# Mutating a minibinder against janus-B

The target is the sex-regulated protein janus-B from the repleta group, possibly a single domain of it: MKYPQVILPLRNTLNRYCLRNYATTKRTVQNLKNYPQVKLGDGKLLYLLISIYMHGETLFSRTVVQGGRAKKHPYLYAEIREELEELGLCSKVLGGGMMNINAKSQEMTIDGKCNTFGRADHHLTKEILLGTPEYKNFKITVGK

The starting design is a 73-residue minibinder: GEKTVSFNLDDDDDPAEKLLRLAEIIRNADRVTEKSREYLERLLDILEEEIKEEGYEVKGVEDLRERLRSIPQ

Folding the sequences together gives this model.
């Protein structure tokens, strides 16, 4: 069954019932849905495991894996946060680590931690990566 | 006075957009008929499952259910 179309008899006063500008909300939901769940490079990099969601709305979120060659995890996060804010998105860092990715051999290691944001759940990161077309065939080793 | 709100779900709309619209209605409703309450509870169940199937983590839907249960008739 698809969603039924419903007309609901709800009691409300117009003064208390403010319709959101759902055109803006629709765009922000699309930005959240379309934000890359995995963005990595090749070689050695820092990574962050980040929960992203719409500003002011925490009913649902996406967990994304974002890596880069910044010198430290807070610098990597600053770049990611700026991009997210332009899309109307908020975030919470769930932790960080390190990756060593060999795209040629389809192998990677995930280990380490971020001093600022703590250790990411690297097994969750592996699970996310194996669910993507880019990394589903990689041999992924979780270290310390 | 009493107002009614039309709430239509399009099969093509994203489940997250539908949940946000449903949440807005629940958060702003002063009264709800028992038939409408039952309908809204079922919609929350359906949307929560569909959003989880799309890979979202879902929090706060139980708070919406509790709010919906507390809306007077």
């Amino acid at each position: 069954m698809k969603y039924p179309q419903v007309i609901l008899p709800l009691r409300n006063t117009l003064n208390r019932y403010c319709l959101r500008n759902y055109a803006t909300t629709k765009r922000t939901v699309q930005n959240l849905k379309n934000y890359p769940q995995v963005k990595l490079g090749d070689g050695k990099l820092l990574y962050l495991l980040i929960s992203i969601y719409m500003h002011g709305e925490t009913l649902f979120s996406r967990t994304v894996v974002q890596g880069g060659r910044a010198k430290k995890h807070p610098y990597l996060y600053a770049e990611i946060r700026e991009e997210l804010e332009e899309l109307g998105l908020c975030s919470k860092v769930l932790g960080g680590g390190m990756m060593n990715i060999n795209a040629k051999s389809q192998e990677m290691t995930i280990d380490g931690k971020c001093n600022t944001f703590g250790r990411a759940d690297h097994h969750l990161t592996k699970e996310i990566l194996l669910g993507t077309p880019e990394y589903k065939n990689f041999k992924i080793t979780v270290g310390k | 006075g009493e107002k009614t709100v039309s709430f239509n779900l399009d099969d093509d709309d994203d489940p997250a957009e539908k949940l946000l619209r449903l949440a807005e209605i629940i958060r702003n409703a002063d009264r709800v008929t028992e038939k409408s309450r039952e309908y809204l509870e079922r919609l929350l169940d359906i949307l929560e499952e569909e959003i989880k199937e799309e890979g979202y983590e879902v929090k706060g839907v139980e708070d919406l259910r509790e709010r919906l249960r507390s809306i007077p008739q």

The site includes the target's N-terminal stretch, a helical region bearing Lys26, Val29 and Lys33, and an exposed loop bearing Leu59 and Phe60. All the complexes are models, and every outcome is predicted from them rather than measured. Each step mutates the best design so far and is compared with it; mutations carry forward only when they improve on it.

## Step 1: Ala29 to Leu

The binder's Ala29 sits in a loop with no steady target contact. With Leu there, the binder is predicted to bind about as before. Leu29 lies against the target's Leu8, Pro9 and Leu10, and the binder's N-terminus gains contacts nearby, but these bring no clear benefit.

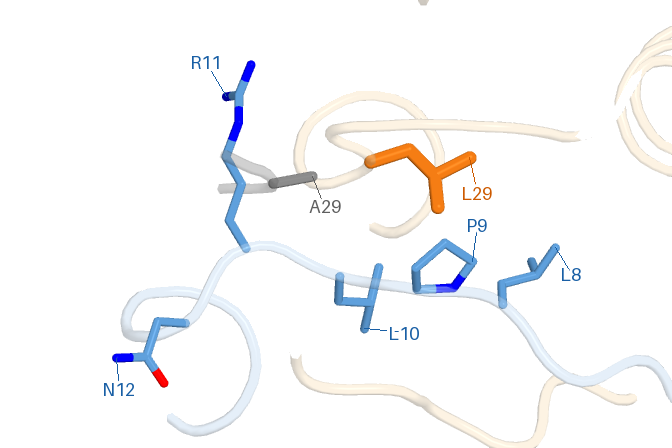
Ala29 to Leu near target Leu8, Pro9 and Leu10, with the old side chain gray, the new one orange and the target's residues blue. Here and below, any dashes link polar atoms that lie close in one sampled model; the text counts only contacts that most of the models share.

## Step 2: Asp14 to Trp

Asp14, in a binder loop, forms a salt bridge with target Lys33. Predicted affinity drops sharply, and the model no longer places the binder reliably. Trading a small charged partner for a bulky ring probably costs both the charge pairing and the local fit.

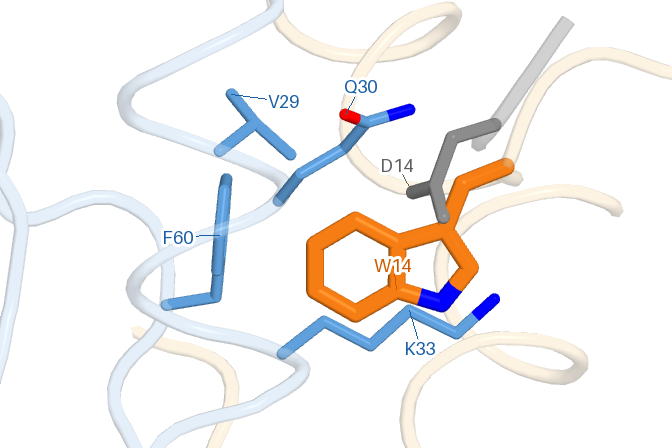
Asp14 to Trp with target Val29, Gln30, Lys33 and Phe60.

## Step 3: Asn8 to Ile, Asp30 to Gln, Thr33 to Ile

None of these binder loop residues touches the target consistently. Together the mutations greatly hinder predicted binding, leaving the pose uncertain. The contacts offer no explanation, though the loops' own shape may be disturbed.

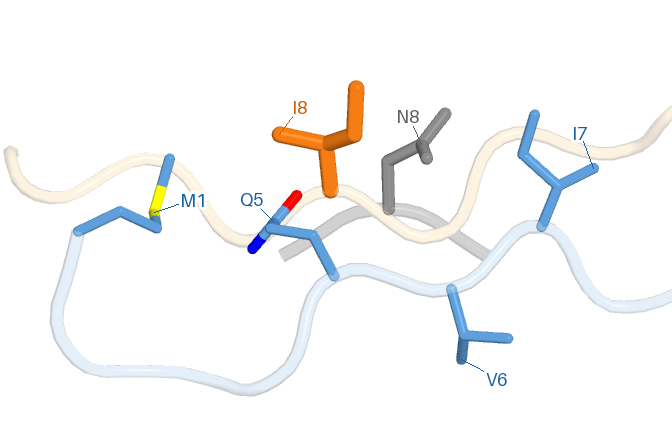
Asn8 to Ile with target Met1, Gln5, Val6 and Ile7.

## Step 4: Ala16 to Gln

Ala16, in the binder's first helix, rests on target Phe60. With Gln, the binder is predicted to bind much more tightly, and this becomes the best design so far. Gln16 keeps Phe60 and reaches target Val29, while binder Asp14 gains a hydrogen bond to target Gln30. The longer side chain likely fills space that Ala leaves empty, with a polar tip suited to the edge of a hydrophobic patch.

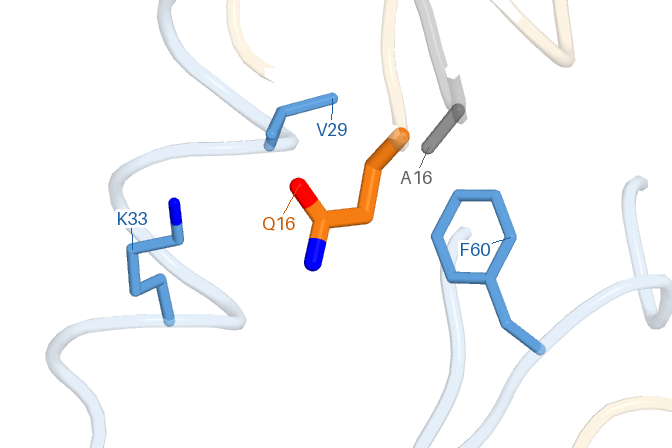
Ala16 to Gln with target Val29, Lys33 and Phe60.

## Step 5: Arg21 to Glu, Val32 to Trp, Val61 to Ile

The binder's Arg21 grazes target Tyr22, Val32 rests on target Val6, and Val61 brushes target Leu59. Predicted affinity falls. Glu21 has no steady partner, Trp32 lies on target Leu8, and Ile61 remains marginal. Binder Asp13 and Glu17 both lose their salt bridges to target Lys26, which may explain the decline, though no single mutation can be blamed.

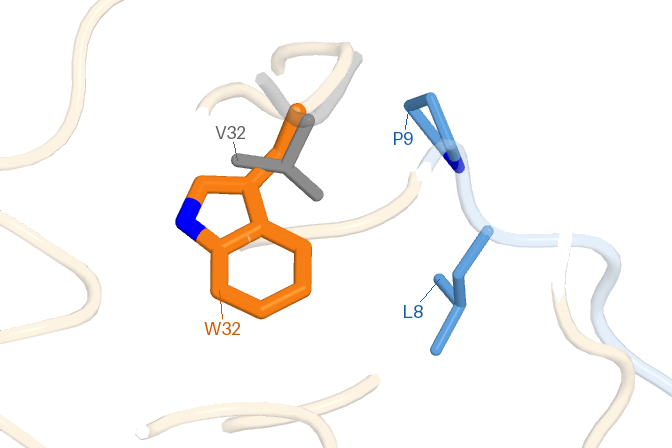
Val32 to Trp near target Leu8 and Pro9, with the old binder laid onto the new pose.

## Step 6: Lys3 to Arg, Glu17 to Arg, Arg31 to Ala

Binder Lys3 and Arg31 make backbone hydrogen bonds to target Leu8 and Ile7, respectively; Lys3 also touches target Thr13, and Glu17 pairs with target Lys26. The combination hinders predicted binding. Both backbone bonds survive, and Arg17 reaches the target's Tyr22 and Val29, but the Lys26 salt bridges from binder positions 13 and 17 disappear. A positive charge beside that lysine is a plausible cause.

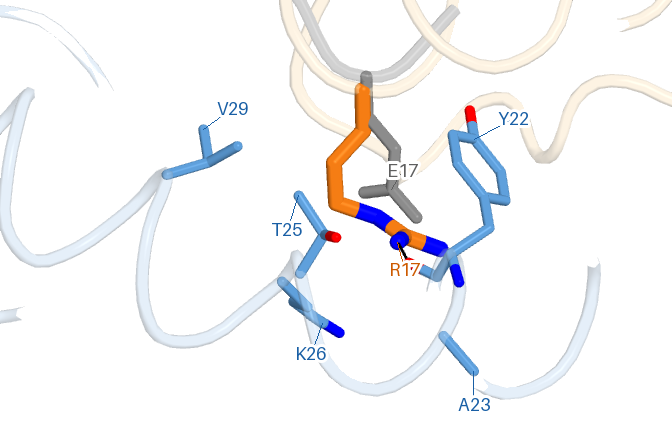
Glu17 to Arg with target Tyr22, Thr25, Lys26 and Val29.

## Step 7: Tyr56 to Gln

Tyr56, in a binder loop, nestles against the target's Leu32, Phe60, Ser61 and Arg62. With Gln, the binder is predicted to bind far more loosely. Only the Arg62 contact remains, suggesting that a flexible polar chain cannot replace a broad ring on this surface.

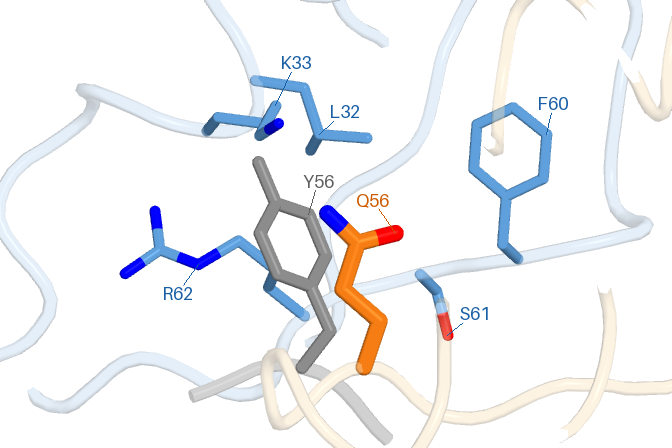
Tyr56 to Gln with target Leu32, Lys33, Phe60, Ser61 and Arg62.

## Step 8: Leu19 to Gly

Leu19, in the binder's first helix, leans on target Leu59. Computed affinity falls steeply. Gly19 hardly reaches the target's Leu59 and Phe60, and binder Lys59 loses its backbone hydrogen bond to that loop. Glycine probably leaves a hydrophobic gap and may also loosen the helix.

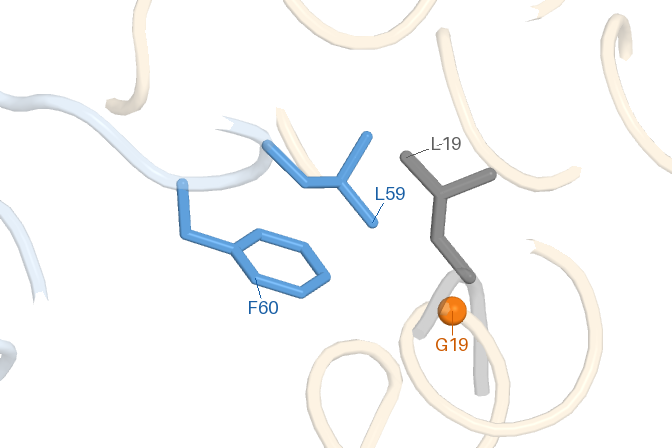
Leu19 to Gly with target Leu59 and Phe60.

## Step 9: Ser6 to Tyr, Asp10 to Ser, Glu17 to Tyr

Binder Ser6 hydrogen-bonds to target Gln5, Asp10 has no regular partner, and Glu17 pairs with target Lys26. The set is roughly neutral for predicted binding. Tyr6 keeps the hydrogen bond and adds target Ile7, Ser10 stays free, and Tyr17 lies along the target's Tyr22, Thr25 and Lys26. The Glu17 salt bridge is thus replaceable here, perhaps because new packing compensates.

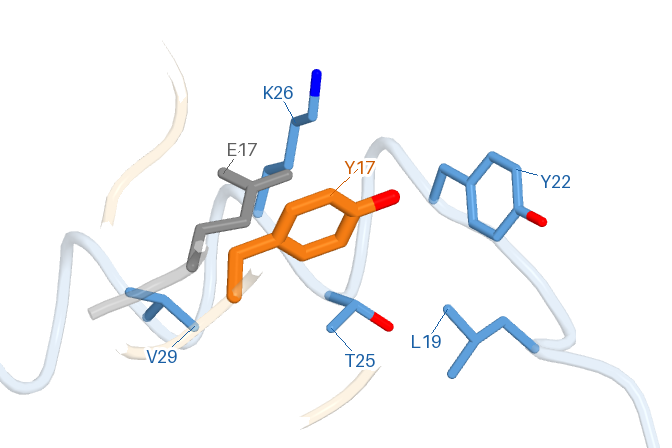
Glu17 to Tyr with target Tyr22, Thr25, Lys26 and Val29.

## Step 10: Tyr39 to Glu, Tyr56 to Phe, Lys59 to Pro

Binder Tyr39, in the second helix, touches target Met1 and Pro4. Tyr56 covers the patch around target Phe60, and Lys59 makes a backbone hydrogen bond to target Leu59. The variant is predicted to bind more tightly and becomes the best design so far, with all three mutations joining Gln16.

Glu39 meets target Val6, Phe56 keeps the ring's contacts and adds target Lys33, and Pro59 trades the hydrogen bond for packing on target Phe60. A more hydrophobic ring and a stiffer loop could both help, but the credit cannot be divided.

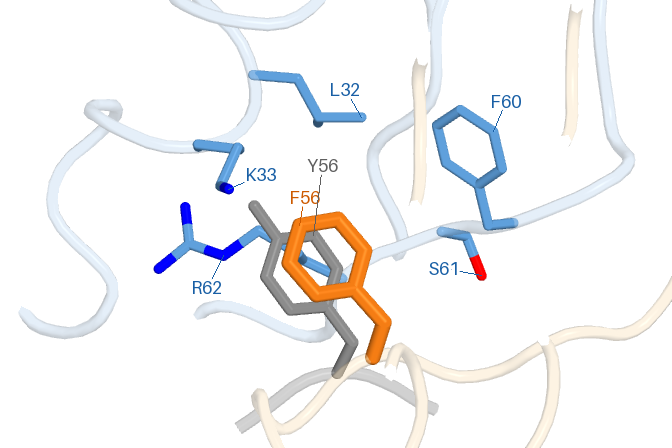
Tyr56 to Phe with target Leu32, Lys33, Phe60, Ser61 and Arg62.

## Step 11: Glu2 to Thr, Asn8 to Asp, Glu39 to Asp

These binder residues touch the target's Pro9, Gln5 and Val6, respectively. Predicted affinity stays about level. None of the replacements holds a steady contact, so these interactions seem to contribute little, and Glu39 looks an unlikely source of the previous gain.

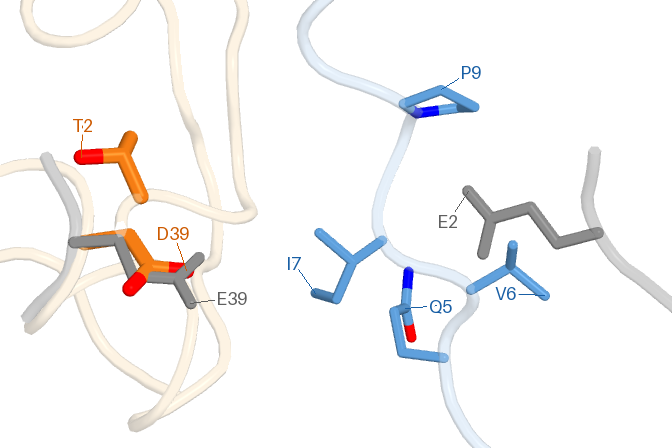
Glu39 to Asp and Glu2 to Thr with target Gln5, Val6, Ile7 and Pro9.

## Step 12: Gln16 to Glu

In the best design so far, binder Gln16 hydrogen-bonds to target Lys33 and lies against it and Phe60. Glu hinders predicted binding, even though it keeps the packing and forms a salt bridge with Lys33. Binder Asp14 and Glu54 already pair with that lysine, so another acid may crowd like charges, and it is probably costlier than an amide to bury beside the phenyl ring.

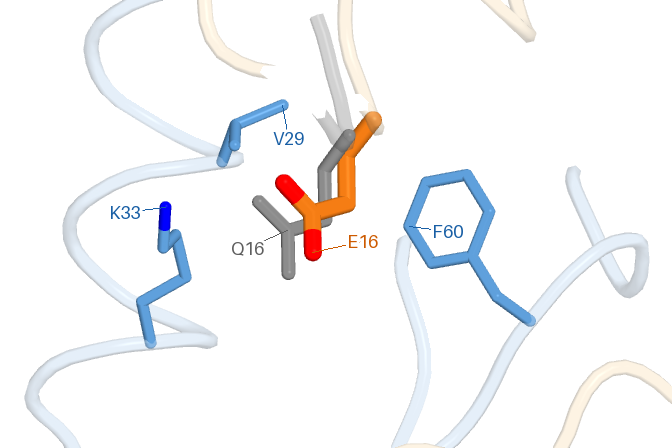
Gln16 to Glu with target Val29, Lys33 and Phe60.

## Step 13: Ile46 to Leu, Phe56 to Thr, Glu57 to Met

Binder Ile46 touches target Tyr3, Phe56 fills the patch between target Leu32 and Arg62, and Glu57 hydrogen-bonds to target Ser61 and Thr63. The variant is expected to bind far more loosely. Leu46 keeps its contact, but Thr56 reaches only the target's Phe60 and Arg62, and Met57 retains just the backbone bond to Ser61. Given step 7, the missing ring is the leading suspect, although the lost Thr63 bonds may contribute.

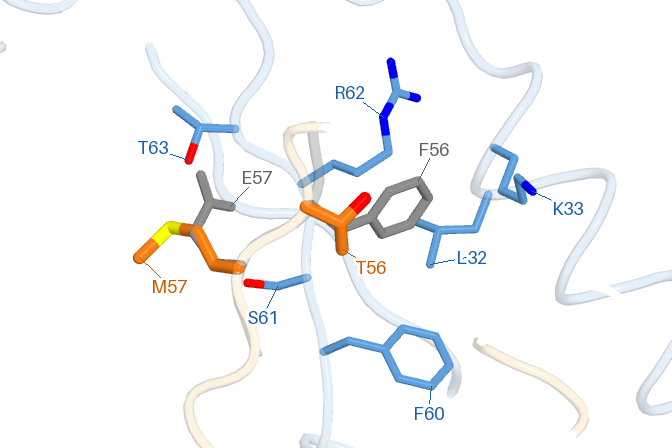
Phe56 to Thr and Glu57 to Met with target Leu32, Phe60, Arg62 and Thr63.

## Step 14: Ile25 to Ala

Ile25, in the binder's first helix, contacts target Leu8 and Thr13. Computed affinity hardly moves. Ala25 only skims Leu8, so this hydrophobic contact appears much less important than the one at binder position 19.

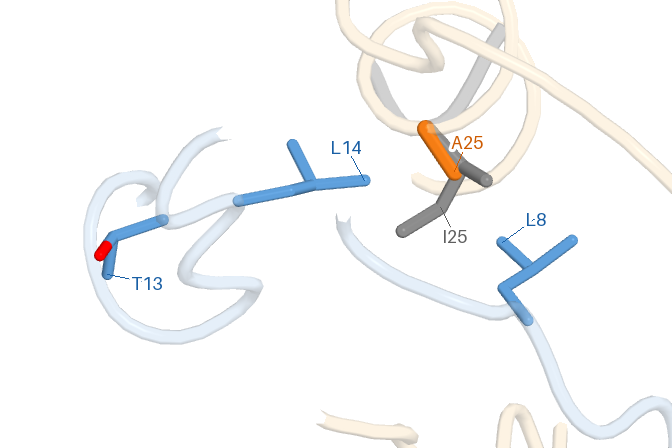
Ile25 to Ala with target Leu8, Thr13 and Leu14.

## Step 15: Phe7 to Leu, Leu19 to Phe, Asp30 to Ala

Phe7, on the binder's strand, makes a backbone bond to target Val6 and packs against it and Leu8. Binder Leu19 touches target Leu59 and Phe60, and Asp30 grazes target Asn12. Together the mutations are about neutral for predicted binding. Leu7 keeps only the backbone bond, Ala30 is free, and Phe19 retains both partners, suggesting that position 19 needs hydrophobic bulk more than an exact shape.

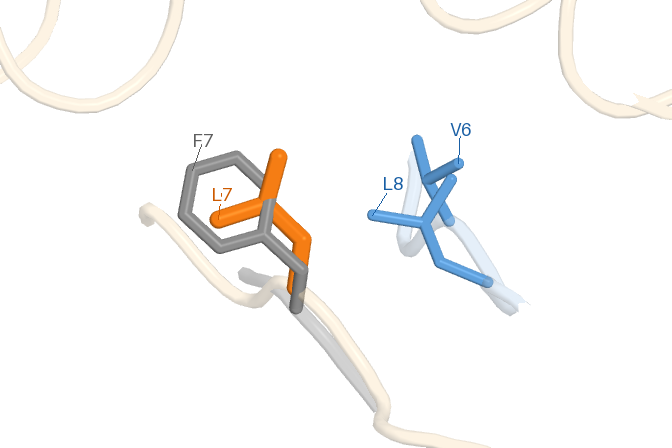
Phe7 to Leu with target Val6 and Leu8.

## Step 16: Asp10 to Phe, Leu20 to Phe, Phe56 to Leu

Binder Asp10 brushes target Lys2 and Tyr3, Leu20 sits against target Met54, Glu57 and Phe60, and Phe56 covers its patch beside target Leu32. The variant is predicted to bind much more loosely. Phe10 finds no steady partner, Phe20 shifts to target Thr25, and Leu56 holds only target Arg62. Both of the latter leave target Phe60, and either loss could be responsible.

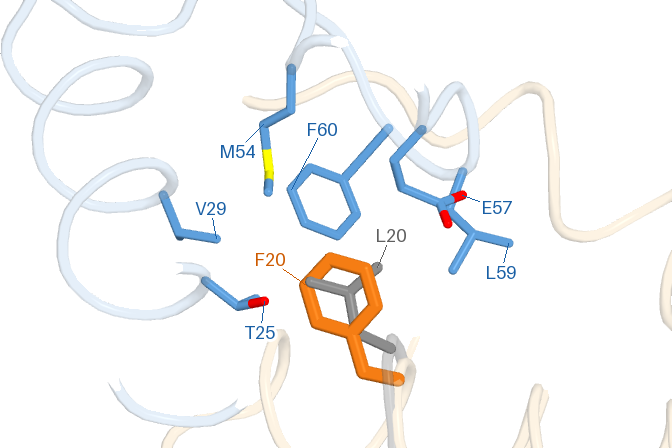
Leu20 to Phe with target Thr25, Met54, Glu57 and Phe60.

## Step 17: Lys3 to Trp

Binder Lys3 now lies against target Leu10 and bonds to it through the backbone. Predicted affinity is essentially unchanged. Trp3 keeps both interactions and adds target Leu14, while nearby binder Glu2 and Val5 lose packing. The backbone bond may matter more than the side chain.

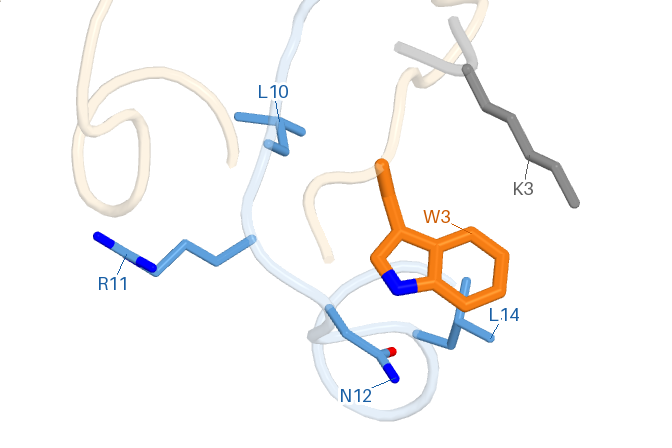
Lys3 to Trp near target Leu10 and Leu14, with the old binder laid onto the new pose.

## Step 18: Val5 to Leu, Ser6 to Leu, Leu19 to Phe

Binder Val5 makes a backbone bond to target Leu8 and touches it, Leu10 and Thr13. Ser6 hydrogen-bonds to target Gln5, and Leu19 rests on target Leu59 and Phe60. The combination has little effect on predicted binding. Leu5 keeps only the backbone bond, Leu6 packs against Gln5, and Phe19 again preserves its contacts. The strand seems tolerant while its backbone pairing holds.

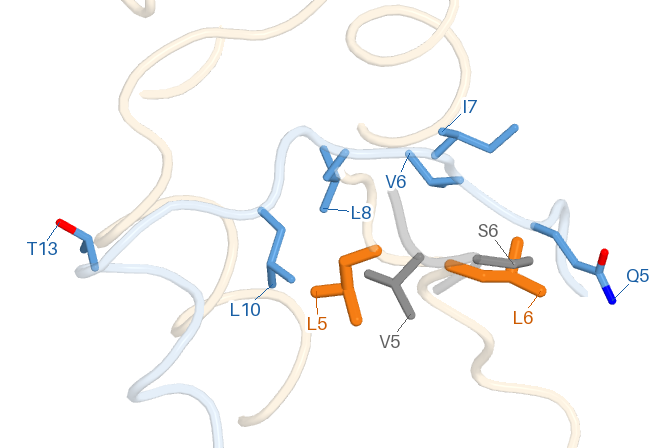
Val5 to Leu and Ser6 to Leu with target Gln5, Leu8, Leu10 and Thr13.

## Step 19: Glu50 to Arg

Glu50, in the binder's second helix, lies against target Tyr3 and hydrogen-bonds to it. With Arg, the binder is expected to bind much as before. Arg50 has no steady contact, and binder Lys18 also loses its bond to Tyr3, so these polar interactions look dispensable.

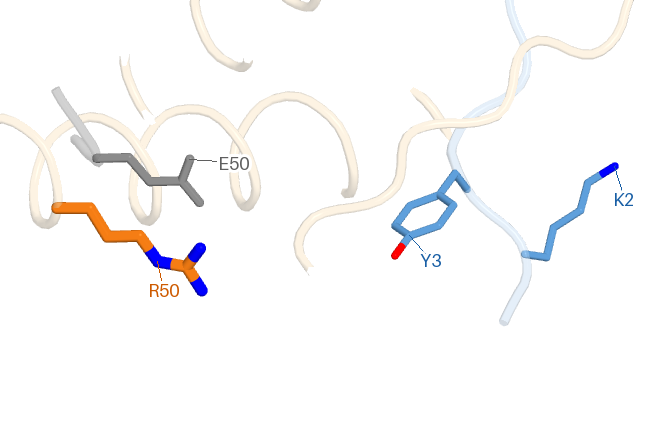
Glu50 to Arg with target Lys2 and Tyr3.

## The final design

The best design overall comes from step 10 and carries Ala16 to Gln, Tyr39 to Glu, Tyr56 to Phe and Lys59 to Pro. It is predicted to bind far better than the start, with a confidently modelled interface.

Its sequence is: GEKTVSFNLDDDDDPQEKLLRLAEIIRNADRVTEKSREELERLLDILEEEIKEEGFEVPGVEDLRERLRSIPQ

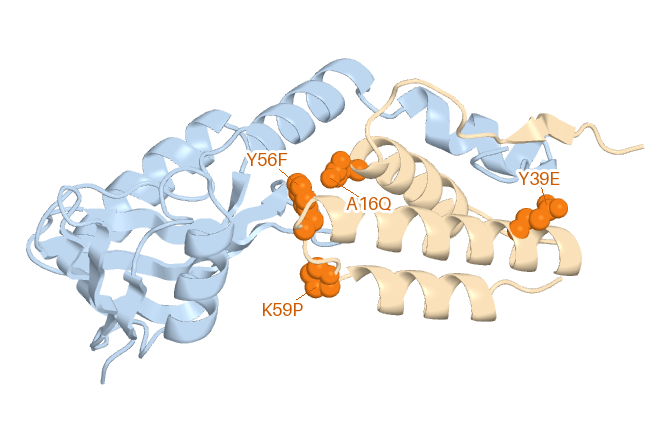
The whole final complex, with the target pale blue, the binder pale orange and the side chains that differ from the start as orange spheres.

## What this target wants

The predictions favor close coverage of the target's Leu59 and Phe60 and the adjoining helix face. On the binder, that means an aromatic ring at position 56, Leu or Phe at 19, and neutral Gln at 16 in preference to Ala or Glu. Leu20, Glu57 and Pro59 are sensible to keep, although none is tested alone.

Around that core, the models favor Asp14 opposite target Lys33, and either Glu or Tyr at binder position 17 beside target Lys26. The binder's N-terminal segment pairs with the target's Val6 to Leu10 through the backbone and accepts varied side chains, as do binder positions 25 and 50.

The predictions argue against losing the ring at binder position 56, emptying 19, or putting Trp at 14 or an acid at 16, and more tentatively against Arg at 17 and Phe at 20. Loops without target contacts also deserve care, since mutating them can undo the modelled complex.